# Learning what a DUF5615 domain wants from a nanobody

The target is a DUF5615 domain-containing protein from Alphaproteobacteria, and the binder is a nanobody, a single antibody domain that grips mainly through three loops, CDR1, CDR2 and CDR3. Residues are numbered sequentially along each chain as shown, not by an antibody scheme.

Target: MRFLADECCPKAVVDRLRADGHDVRYAAETDHRAADEDLLRVANAEDRFIVTEDFDFGDMLIRDRLPAVGAIILYLPKLDPQERAARLAVVLAEPGFDPRGALAIVESRRVRQRKLEWS

Starting nanobody: QVQLQESGGGSVQAGGSLTLSCAASGYNYFILDMGWFRQAPGKENEGVAAISMFDGDTTYADSVKGRFTISRDNAKDTVYLRMNSLKPEDTAIYYCASYAVRRRSGTGRIYWGQGTQVTVSS

Both the structures and the verdicts on binding here are computed by structure prediction; nothing has been measured.

The site on the target mixes three kinds of surface. Its helices offer F55, G58 and I62 as nonpolar ground, with the acids D56 and D59 and the base R63 close by. Its strands carry L103 and I105 beside a strongly positive stretch, R110, R112, Q113 and R114. Y75 and P77 sit in loops.

In the starting model, the binder's CDR1 places F30 against the target's F55 and G58, L32 against Y75 and R112, and D33 in a salt bridge with R112. In CDR2, S52 hydrogen-bonds to R112 and F54 covers L103, I105, R112, Q113 and R114. In CDR3, Y99 stacks up contact and a hydrogen bond on Y75, V101 touches F55 and Y75, R103 and R104 pair with D59 and D56, and the backbone of G108 hydrogen-bonds to Y75.

Each trial changes the parent, meaning the best design so far. A variant becomes the new parent only if its predicted binding is better.

## Trial 1: S52D and Y99L

The substitutions are S52D in CDR2 and Y99L in CDR3. Together they bring a predicted loss, so the parent stays as it was. S52 had a hydrogen bond to the target's R112; D52 forms salt bridges with R110 and R112, and the binder's D55 also picks up R110. At the other end, Y99 had both contact and a hydrogen bond with Y75, while L99 only grazes R112. Perhaps the lost hold on Y75, which leucine cannot hydrogen-bond, outweighs the added charge pairs, but the two changes are not separated here.

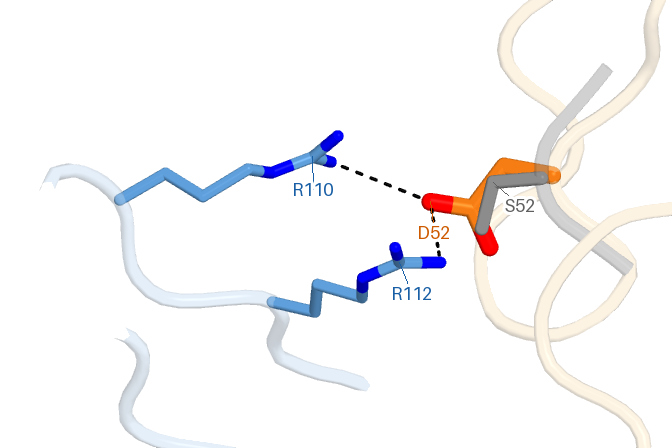
Close-up of S52D with the target's R110 and R112; the old side chain is gray, the new one orange and the target's residues blue. The close-ups each come from a single predicted structure, whose polar contacts are dashed; the description keeps to bonds found in a majority of the models.

## Trial 2: D55N, R103K and R109Y

Here D55N falls in CDR2, and R103K and R109Y in CDR3. The result is a better predicted binder, and all three substitutions carry forward into a new parent. R103 touched the target's F55 and D56 and paired with D59, but sat near the like-charged R63. K103 keeps the contacts and the salt bridge without that clash of charge, which may help. N55, like D55, makes only light contact around R112 and Q113, now reaching R114 too. Residue 109 has no steady target contact before or after. The gain comes even though L32 loses its contact with R112 and its backbone hydrogen bond there, and it belongs to the trio, not to any one member.

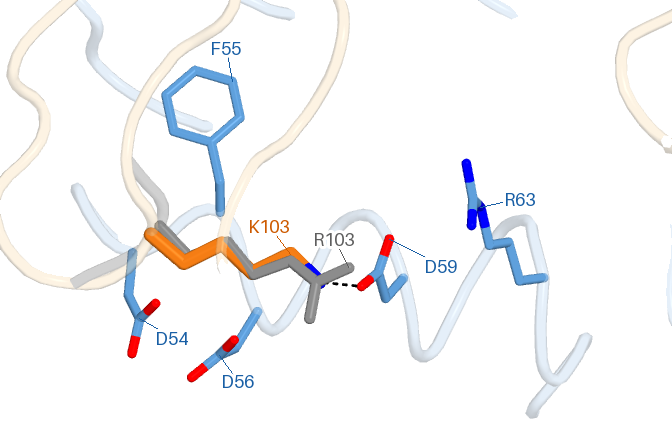
Close-up of R103K with the target's D54, F55, D56, D59 and R63.

## Trial 3: F30L, L32D and N55R

Two substitutions fall in CDR1, F30L and L32D, and one in CDR2, N55R. Predicted binding is much reduced, and the parent is kept. In that parent, F30 lies against the target's F55, G58 and I62, L32 rests on Y75, and N55 lightly meets R112, Q113 and R114. The model cannot settle the variant on the target, so its new contacts can't be read. One likely problem is R55, which brings a positive charge towards two arginines.

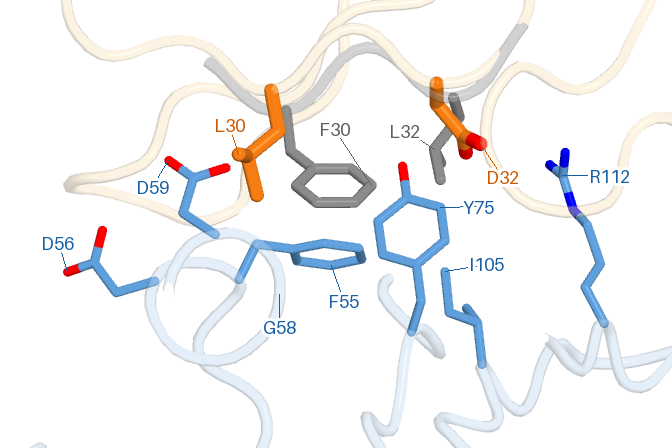
Close-up of F30L and L32D, with the variant laid onto the earlier design's pose, beside the target's F55, D56, G58, D59, Y75, I105 and R112.

## Trial 4: N55D, Y99E and K103R

This trial combines N55D in CDR2 with Y99E and K103R in CDR3. Predicted binding is about unchanged, so none of them is adopted. E99 keeps a hydrogen bond to the target's Y75 but gives up the tyrosine's broader contact. R103 still pairs with D59, yet loses its contact with F55 and D56 and again sits near R63. D55 touches R112 and Q113 only lightly, while the binder's D33 gains a salt bridge with R110. Small gains and losses may simply cancel.

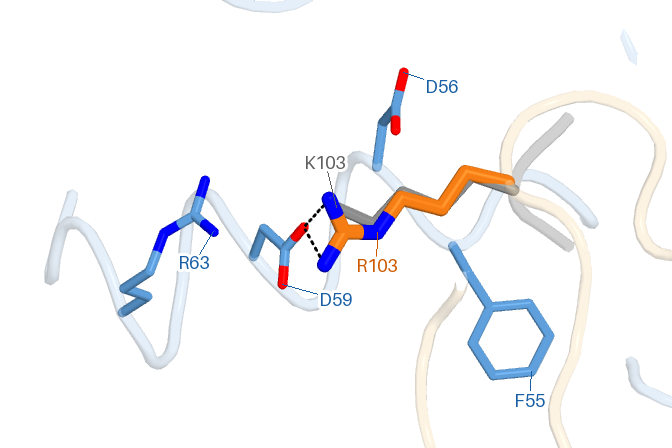
Close-up of K103R with the target's F55, D56, D59 and R63.

## Trial 5: L32E and R104K

L32E alters CDR1 and R104K alters CDR3. The pair causes a large predicted loss, and the parent stands. L32 rests on the target's Y75, whereas R104 has no steady target contact in this parent. The variant has no dependable placement, so what E32 and K104 would touch is unknown. A plausible reason is that glutamate puts a charge where a nonpolar side chain had met an aromatic ring.

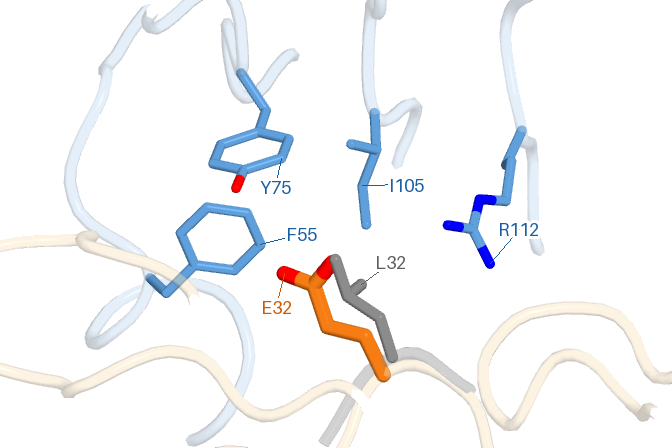
Close-up of L32E, with the variant laid onto the earlier design's pose, beside the target's F55, Y75, I105 and R112.

## Trial 6: L32F, S52I and Y99Q

One residue changes in each loop: L32F in CDR1, S52I in CDR2 and Y99Q in CDR3. The variant is a far poorer predicted binder and is dropped. The parent's L32 sits on the target's Y75, S52 hydrogen-bonds to R112, and Y99 both touches and hydrogen-bonds to Y75. Again the model gives no trustworthy arrangement to compare. Isoleucine at 52 cannot replace the serine's hydrogen bond to a charged arginine, which may be part of the trouble, though three contact positions moved at once.

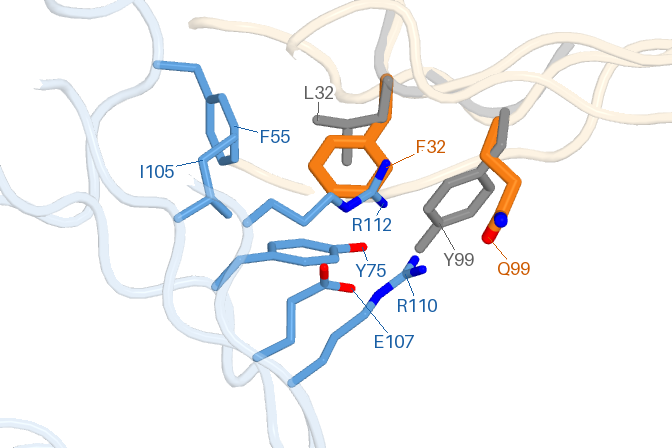
Close-up of L32F and Y99Q, with the variant laid onto the earlier design's pose, beside the target's F55, Y75, I105, E107, R110 and R112.

## Trial 7: N55E, Y99D and G106D

All three substitutions introduce an acid: N55E in CDR2, and Y99D and G106D in CDR3. They give a predicted loss, and the parent is retained. E55 does find partners, forming salt bridges with the target's R110 and R112. D99, however, has no steady contact where Y99 had held Y75. G106 had brushed Y75 and P77; D106 now hydrogen-bonds through its side chain to the backbone of F55, but lies close to the target's own acid, D54. L32 gains contact with R112, and K103 loses contact with D56. The lost grip on Y75 may cost more than the new charge pairs return.

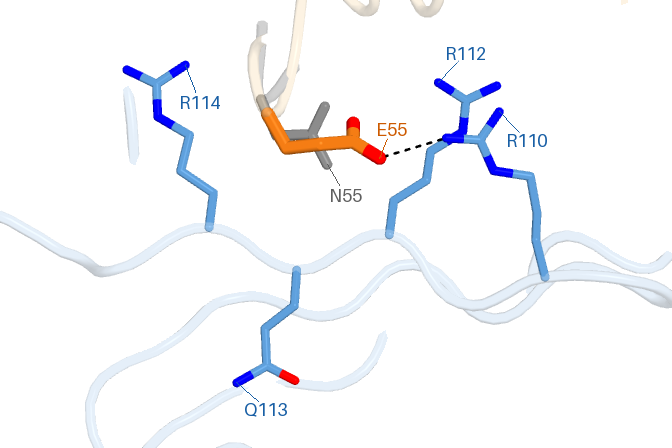
Close-up of N55E with the target's R110, R112, Q113 and R114.

## Trial 8: L32W, S52V and F54L

The substitutions are L32W in CDR1, with S52V and F54L in CDR2. A large predicted loss follows, leaving the parent in place. F54 is the parent's broadest contact, covering the target's I62, L103, I105, R112, Q113 and R114, with a backbone hydrogen bond to R114. L32 lies on Y75 and S52 hydrogen-bonds to R112. No reliable pose emerges for the variant, so the fate of each contact is unclear. Tryptophan is much larger than leucine and may not fit at 32, but the trial cannot single it out.

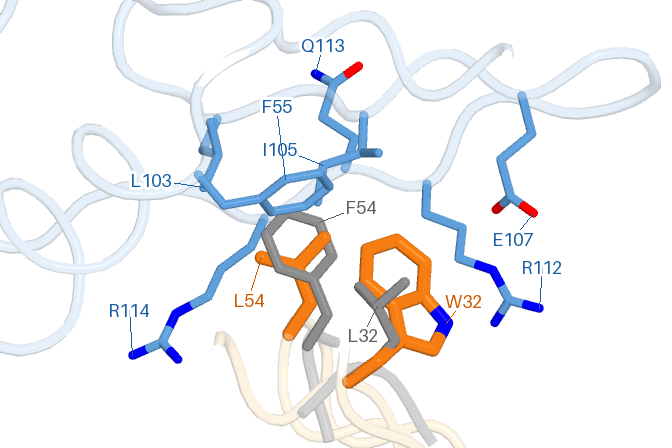
Close-up of F54L and L32W with the target's F55, L103, I105, E107, R112, Q113 and R114.

## Trial 9: F54Y, N55T and Y99V

F54Y and N55T sit side by side in CDR2, and Y99V is in CDR3. Predicted binding falls sharply, and the parent remains. F54 lies over the nonpolar I62, L103 and I105 of the target as well as its R112, Q113 and R114; N55 makes light contact nearby, and Y99 holds Y75. The variant's position on the target is too uncertain to trace replacements. Tyrosine at 54 would bring a polar hydroxyl to a largely nonpolar patch, one possible cause among three.

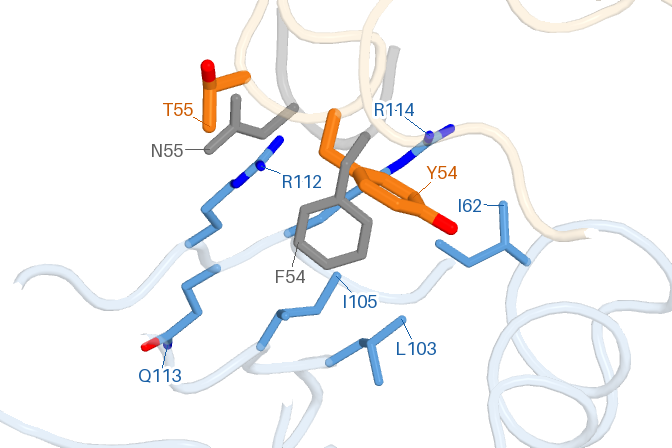
Close-up of F54Y and N55T with the target's I62, L103, I105, R112, Q113 and R114.

## Trial 10: Y99M, R104K and T107V

Three CDR3 residues change: Y99M, R104K and T107V. Predicted binding is essentially level with the parent's, so the parent is not replaced. M99 keeps contact with the target's Y75 but loses the hydrogen bond. K104 forms a salt bridge with D56, where R104 had no steady contact. T107 had only skimmed Y75, and V107 does not reach it. The new charge pair may make up for the lost hydrogen bond.

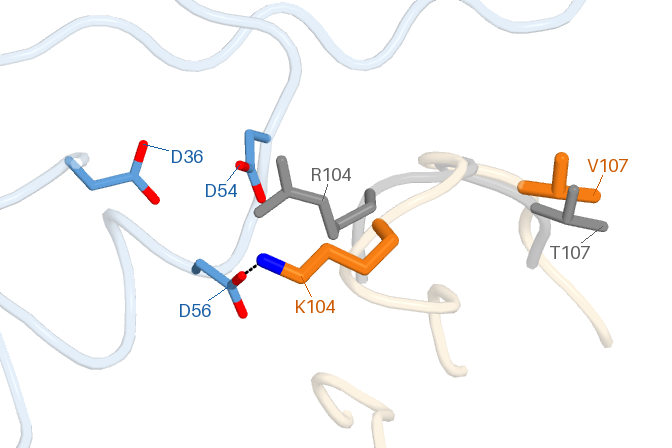
Close-up of R104K and T107V with the target's D36, D54 and D56.

## Trial 11: S52D, N55D and Y99F

S52D and N55D place two acids in CDR2, and Y99F changes CDR3. The combination is a poorer predicted binder, and the parent holds. D52 forms salt bridges with the target's R110 and R112, and L32 regains contact and a backbone hydrogen bond with R112. Against that, F99 keeps contact with Y75 without the hydrogen bond, and F54 loses I62 and its backbone hydrogen bond to R114. K103 gains contact with D59, and R72 moves away from the like-charged R114. Two nearby acids in one loop may repel each other, but the contacts alone don't settle the matter.

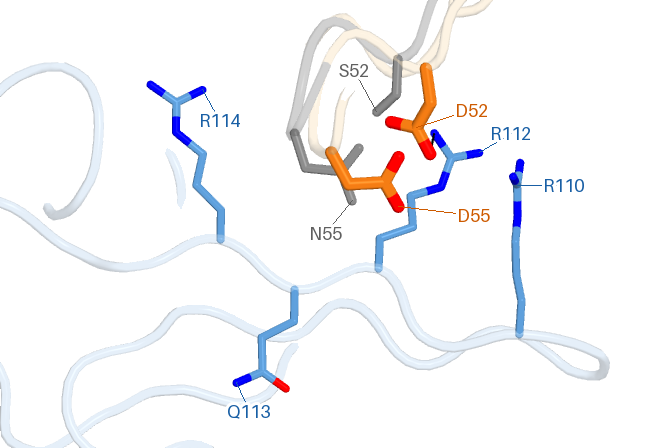
Close-up of S52D and N55D with the target's R110, R112, Q113 and R114.

## Trial 12: S52D and F54I

Both substitutions are in CDR2: S52D and F54I. They produce a predicted gain, and both carry forward into a new parent. D52 replaces a hydrogen bond to the target's R112 with salt bridges to R110 and R112. I54 is smaller than phenylalanine and gives up I62 and L103, but stays on I105, R112, Q113 and R114. The backbone hydrogen bond to R114 passes from residue 54 to M53, and L32 regains R112. An acid suits this positive strand, which may explain part of the gain, although the two changes are not tested apart.

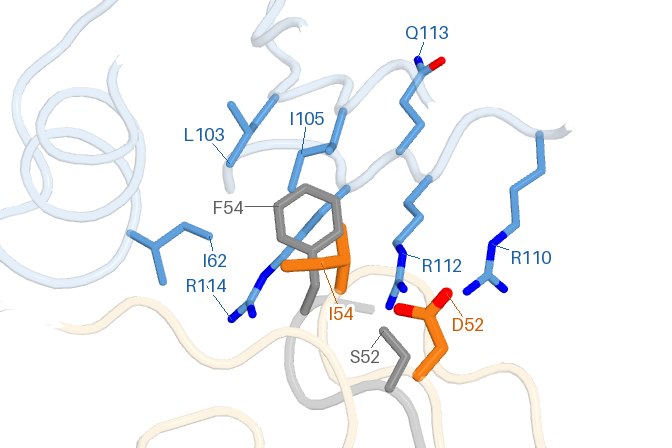
Close-up of F54I and S52D with the target's I62, L103, I105, R110, R112, Q113 and R114.

## Trial 13: I54F and N55D

The same loop changes again, with I54F and N55D. Predicted binding is much reduced, so I54 and N55 stay. F54 recovers contact with the target's L103, and D55 forms a salt bridge with R110. Meanwhile F30 loses I62 and M53 loses its backbone hydrogen bond to R114. Those losses look too small to explain the size of the drop. Crowding D55 near D52 may contribute, since like charges repel.

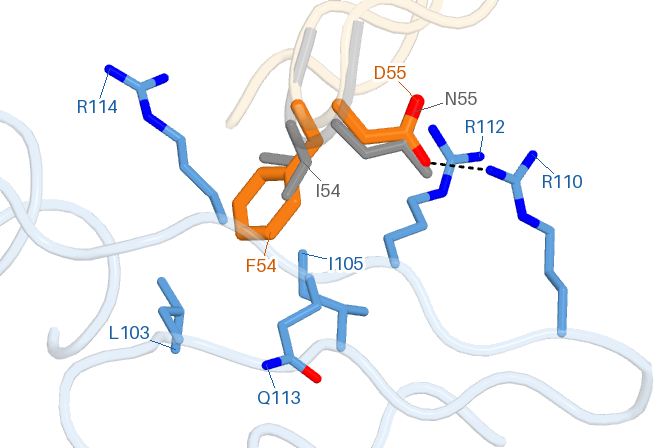
Close-up of I54F and N55D with the target's L103, I105, R110, R112, Q113 and R114.

## Trial 14: N28G, R102D and I110D

N28G is in CDR1, while R102D and I110D are in CDR3. This is a better predicted binder, and all three substitutions join the parent. None of these positions has steady target contact before or after, so the contacts do not explain the gain, nor show which substitution matters.

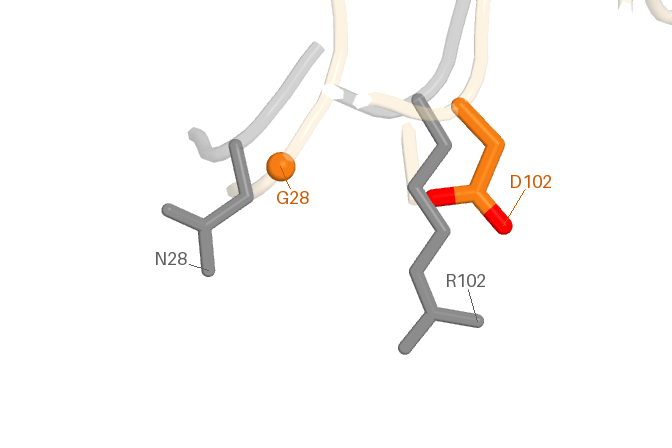
Close-up of N28G and R102D, with no target residue close enough to be drawn.

## Trial 15: F30L, V101I and G108D

F30L changes CDR1, and V101I and G108D change CDR3. The outcome is a large predicted loss, and the parent is kept. L30 still meets the target's F55 but loses G58 and I62, as might be expected of a smaller side chain. I101 keeps V101's contacts with F55 and Y75. D108 keeps the backbone hydrogen bond to Y75 and adds further contact and hydrogen bonding there, yet Y99 loses its own hydrogen bond to Y75, L32 loses contact with Y75, and D52 loses contact with R112.

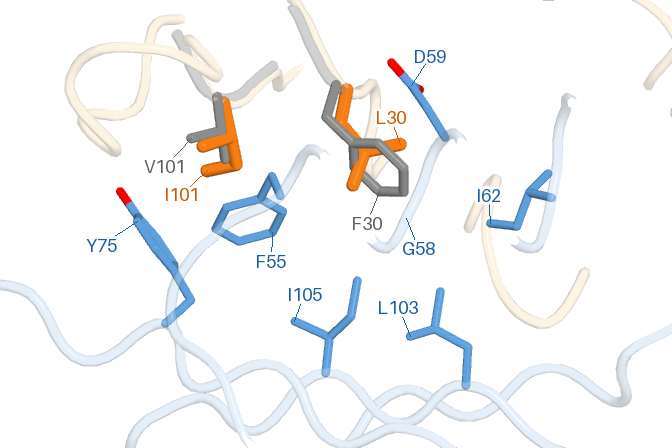
Close-up of F30L and V101I with the target's F55, G58, D59, I62, Y75, L103 and I105.

## Trial 16: L32Y, D52W and Y99L

Each loop changes once: L32Y in CDR1, D52W in CDR2 and Y99L in CDR3. The variant is a far poorer predicted binder, and the parent stays. L32 had touched the target's Y75 and R112, with a backbone hydrogen bond to R112; D52 had a salt bridge with R112; Y99 had held Y75. The variant is not placed with any certainty. Tryptophan has no negative charge to offer R112, a likely cost, though not one isolated here.

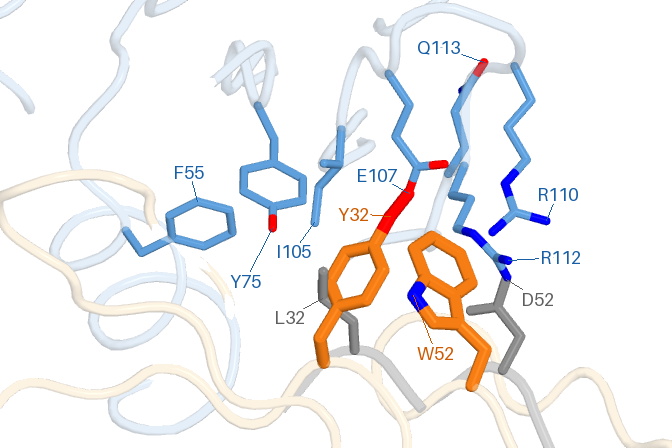
Close-up of L32Y and D52W with the target's F55, Y75, I105, E107, R110, R112 and Q113.

## Trial 17: F30G, D33R and T107F

F30G and D33R alter CDR1, and T107F alters CDR3. Together they give a large predicted loss, so nothing is adopted. F30 had covered the target's F55, G58 and I62, D33 had paired with R112, and T107 had only glanced against Y75. The model offers no firm position for the variant. Arginine at 33 replaces an attraction to R112 with a likely repulsion.

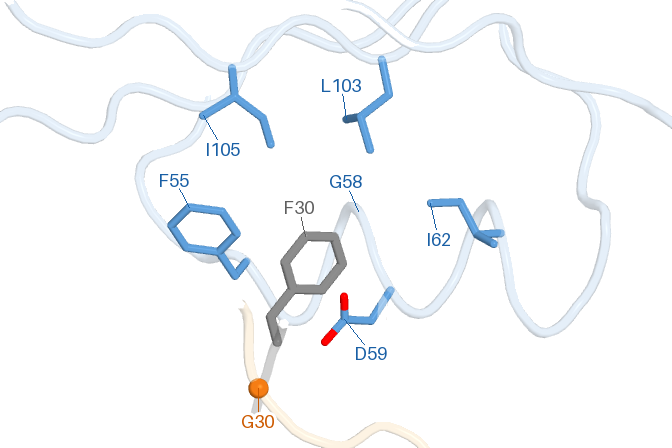
Close-up of F30G with the target's F55, G58, D59, I62, L103 and I105.

## Trial 18: F30Y, I54R and G108A

The substitutions are F30Y in CDR1, I54R in CDR2 and G108A in CDR3. Predicted binding drops steeply, and the parent is unchanged. I54 had lain against the target's I105, R112, Q113 and R114, F30 against F55, G58 and I62, and G108 had given a backbone hydrogen bond to Y75. How the variant would sit is unresolved. R54 probably suffers from bringing positive charge to R112 and R114.

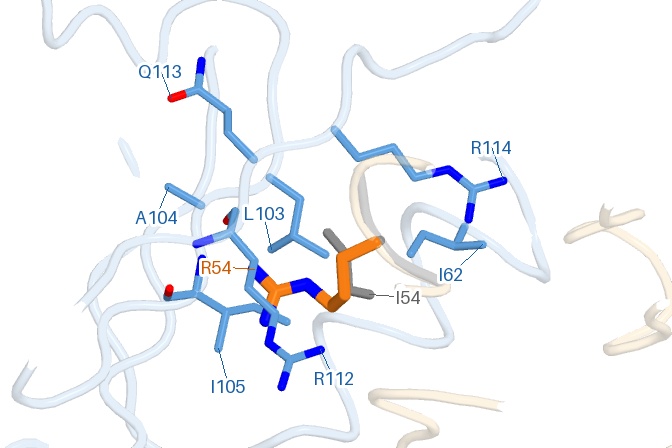
Close-up of I54R, with the variant laid onto the earlier design's pose, beside the target's I62, L103, A104, I105, R112, Q113 and R114.

## The best design

The best design is the parent set in trial 14. It combines N28G, S52D, F54I, D55N, R102D, R103K, R109Y and I110D, and shows a large predicted gain over the start.

Final nanobody: QVQLQESGGGSVQAGGSLTLSCAASGYGYFILDMGWFRQAPGKENEGVAAIDMINGDTTYADSVKGRFTISRDNAKDTVYLRMNSLKPEDTAIYYCASYAVDKRSGTGYDYWGQGTQVTVSS

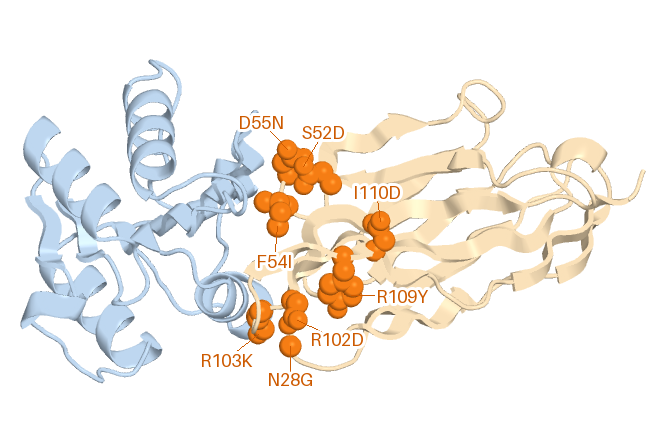
The whole final complex, with the target pale blue, the binder pale orange and the side chains that differ from the start shown as orange spheres.

## What this target wants from a binder

The predictions favor a nonpolar CDR1 face. F30 covers F55, G58 and I62, and every trial replacing it, with leucine, glycine or tyrosine, loses heavily. L32 sits between Y75 and R112, and acids and larger aromatics all appear in far poorer variants. The evidence is strongest against L32E, because its companion, R104K, is tolerated in trial 10 from the same parent.

The arginine strand favors acids, but well-placed ones. D33 and D52 pair with R112 in the final model, while nonpolar isoleucine, valine and tryptophan at 52 all accompany large losses. More acid is not automatically better: each trial that puts D52 and D55 together is predicted to lose, and N55 sits beside D52 in the best design. Added arginines at 33, 54 or 55 also come with large losses, so positive charge here is best avoided.

Position 54 favors a nonpolar side chain, with isoleucine working beside D52. Y99 earns its place by both touching and hydrogen-bonding to Y75; no replacement improves on it, though the trials with methionine or glutamate come out level. K103 suits D56 and D59, and V101 and G108 are sensible to keep, on thinner evidence. Almost all these lessons come from combined substitutions, and the gain in trial 14 remains unexplained, so single changes would be the clearest next test.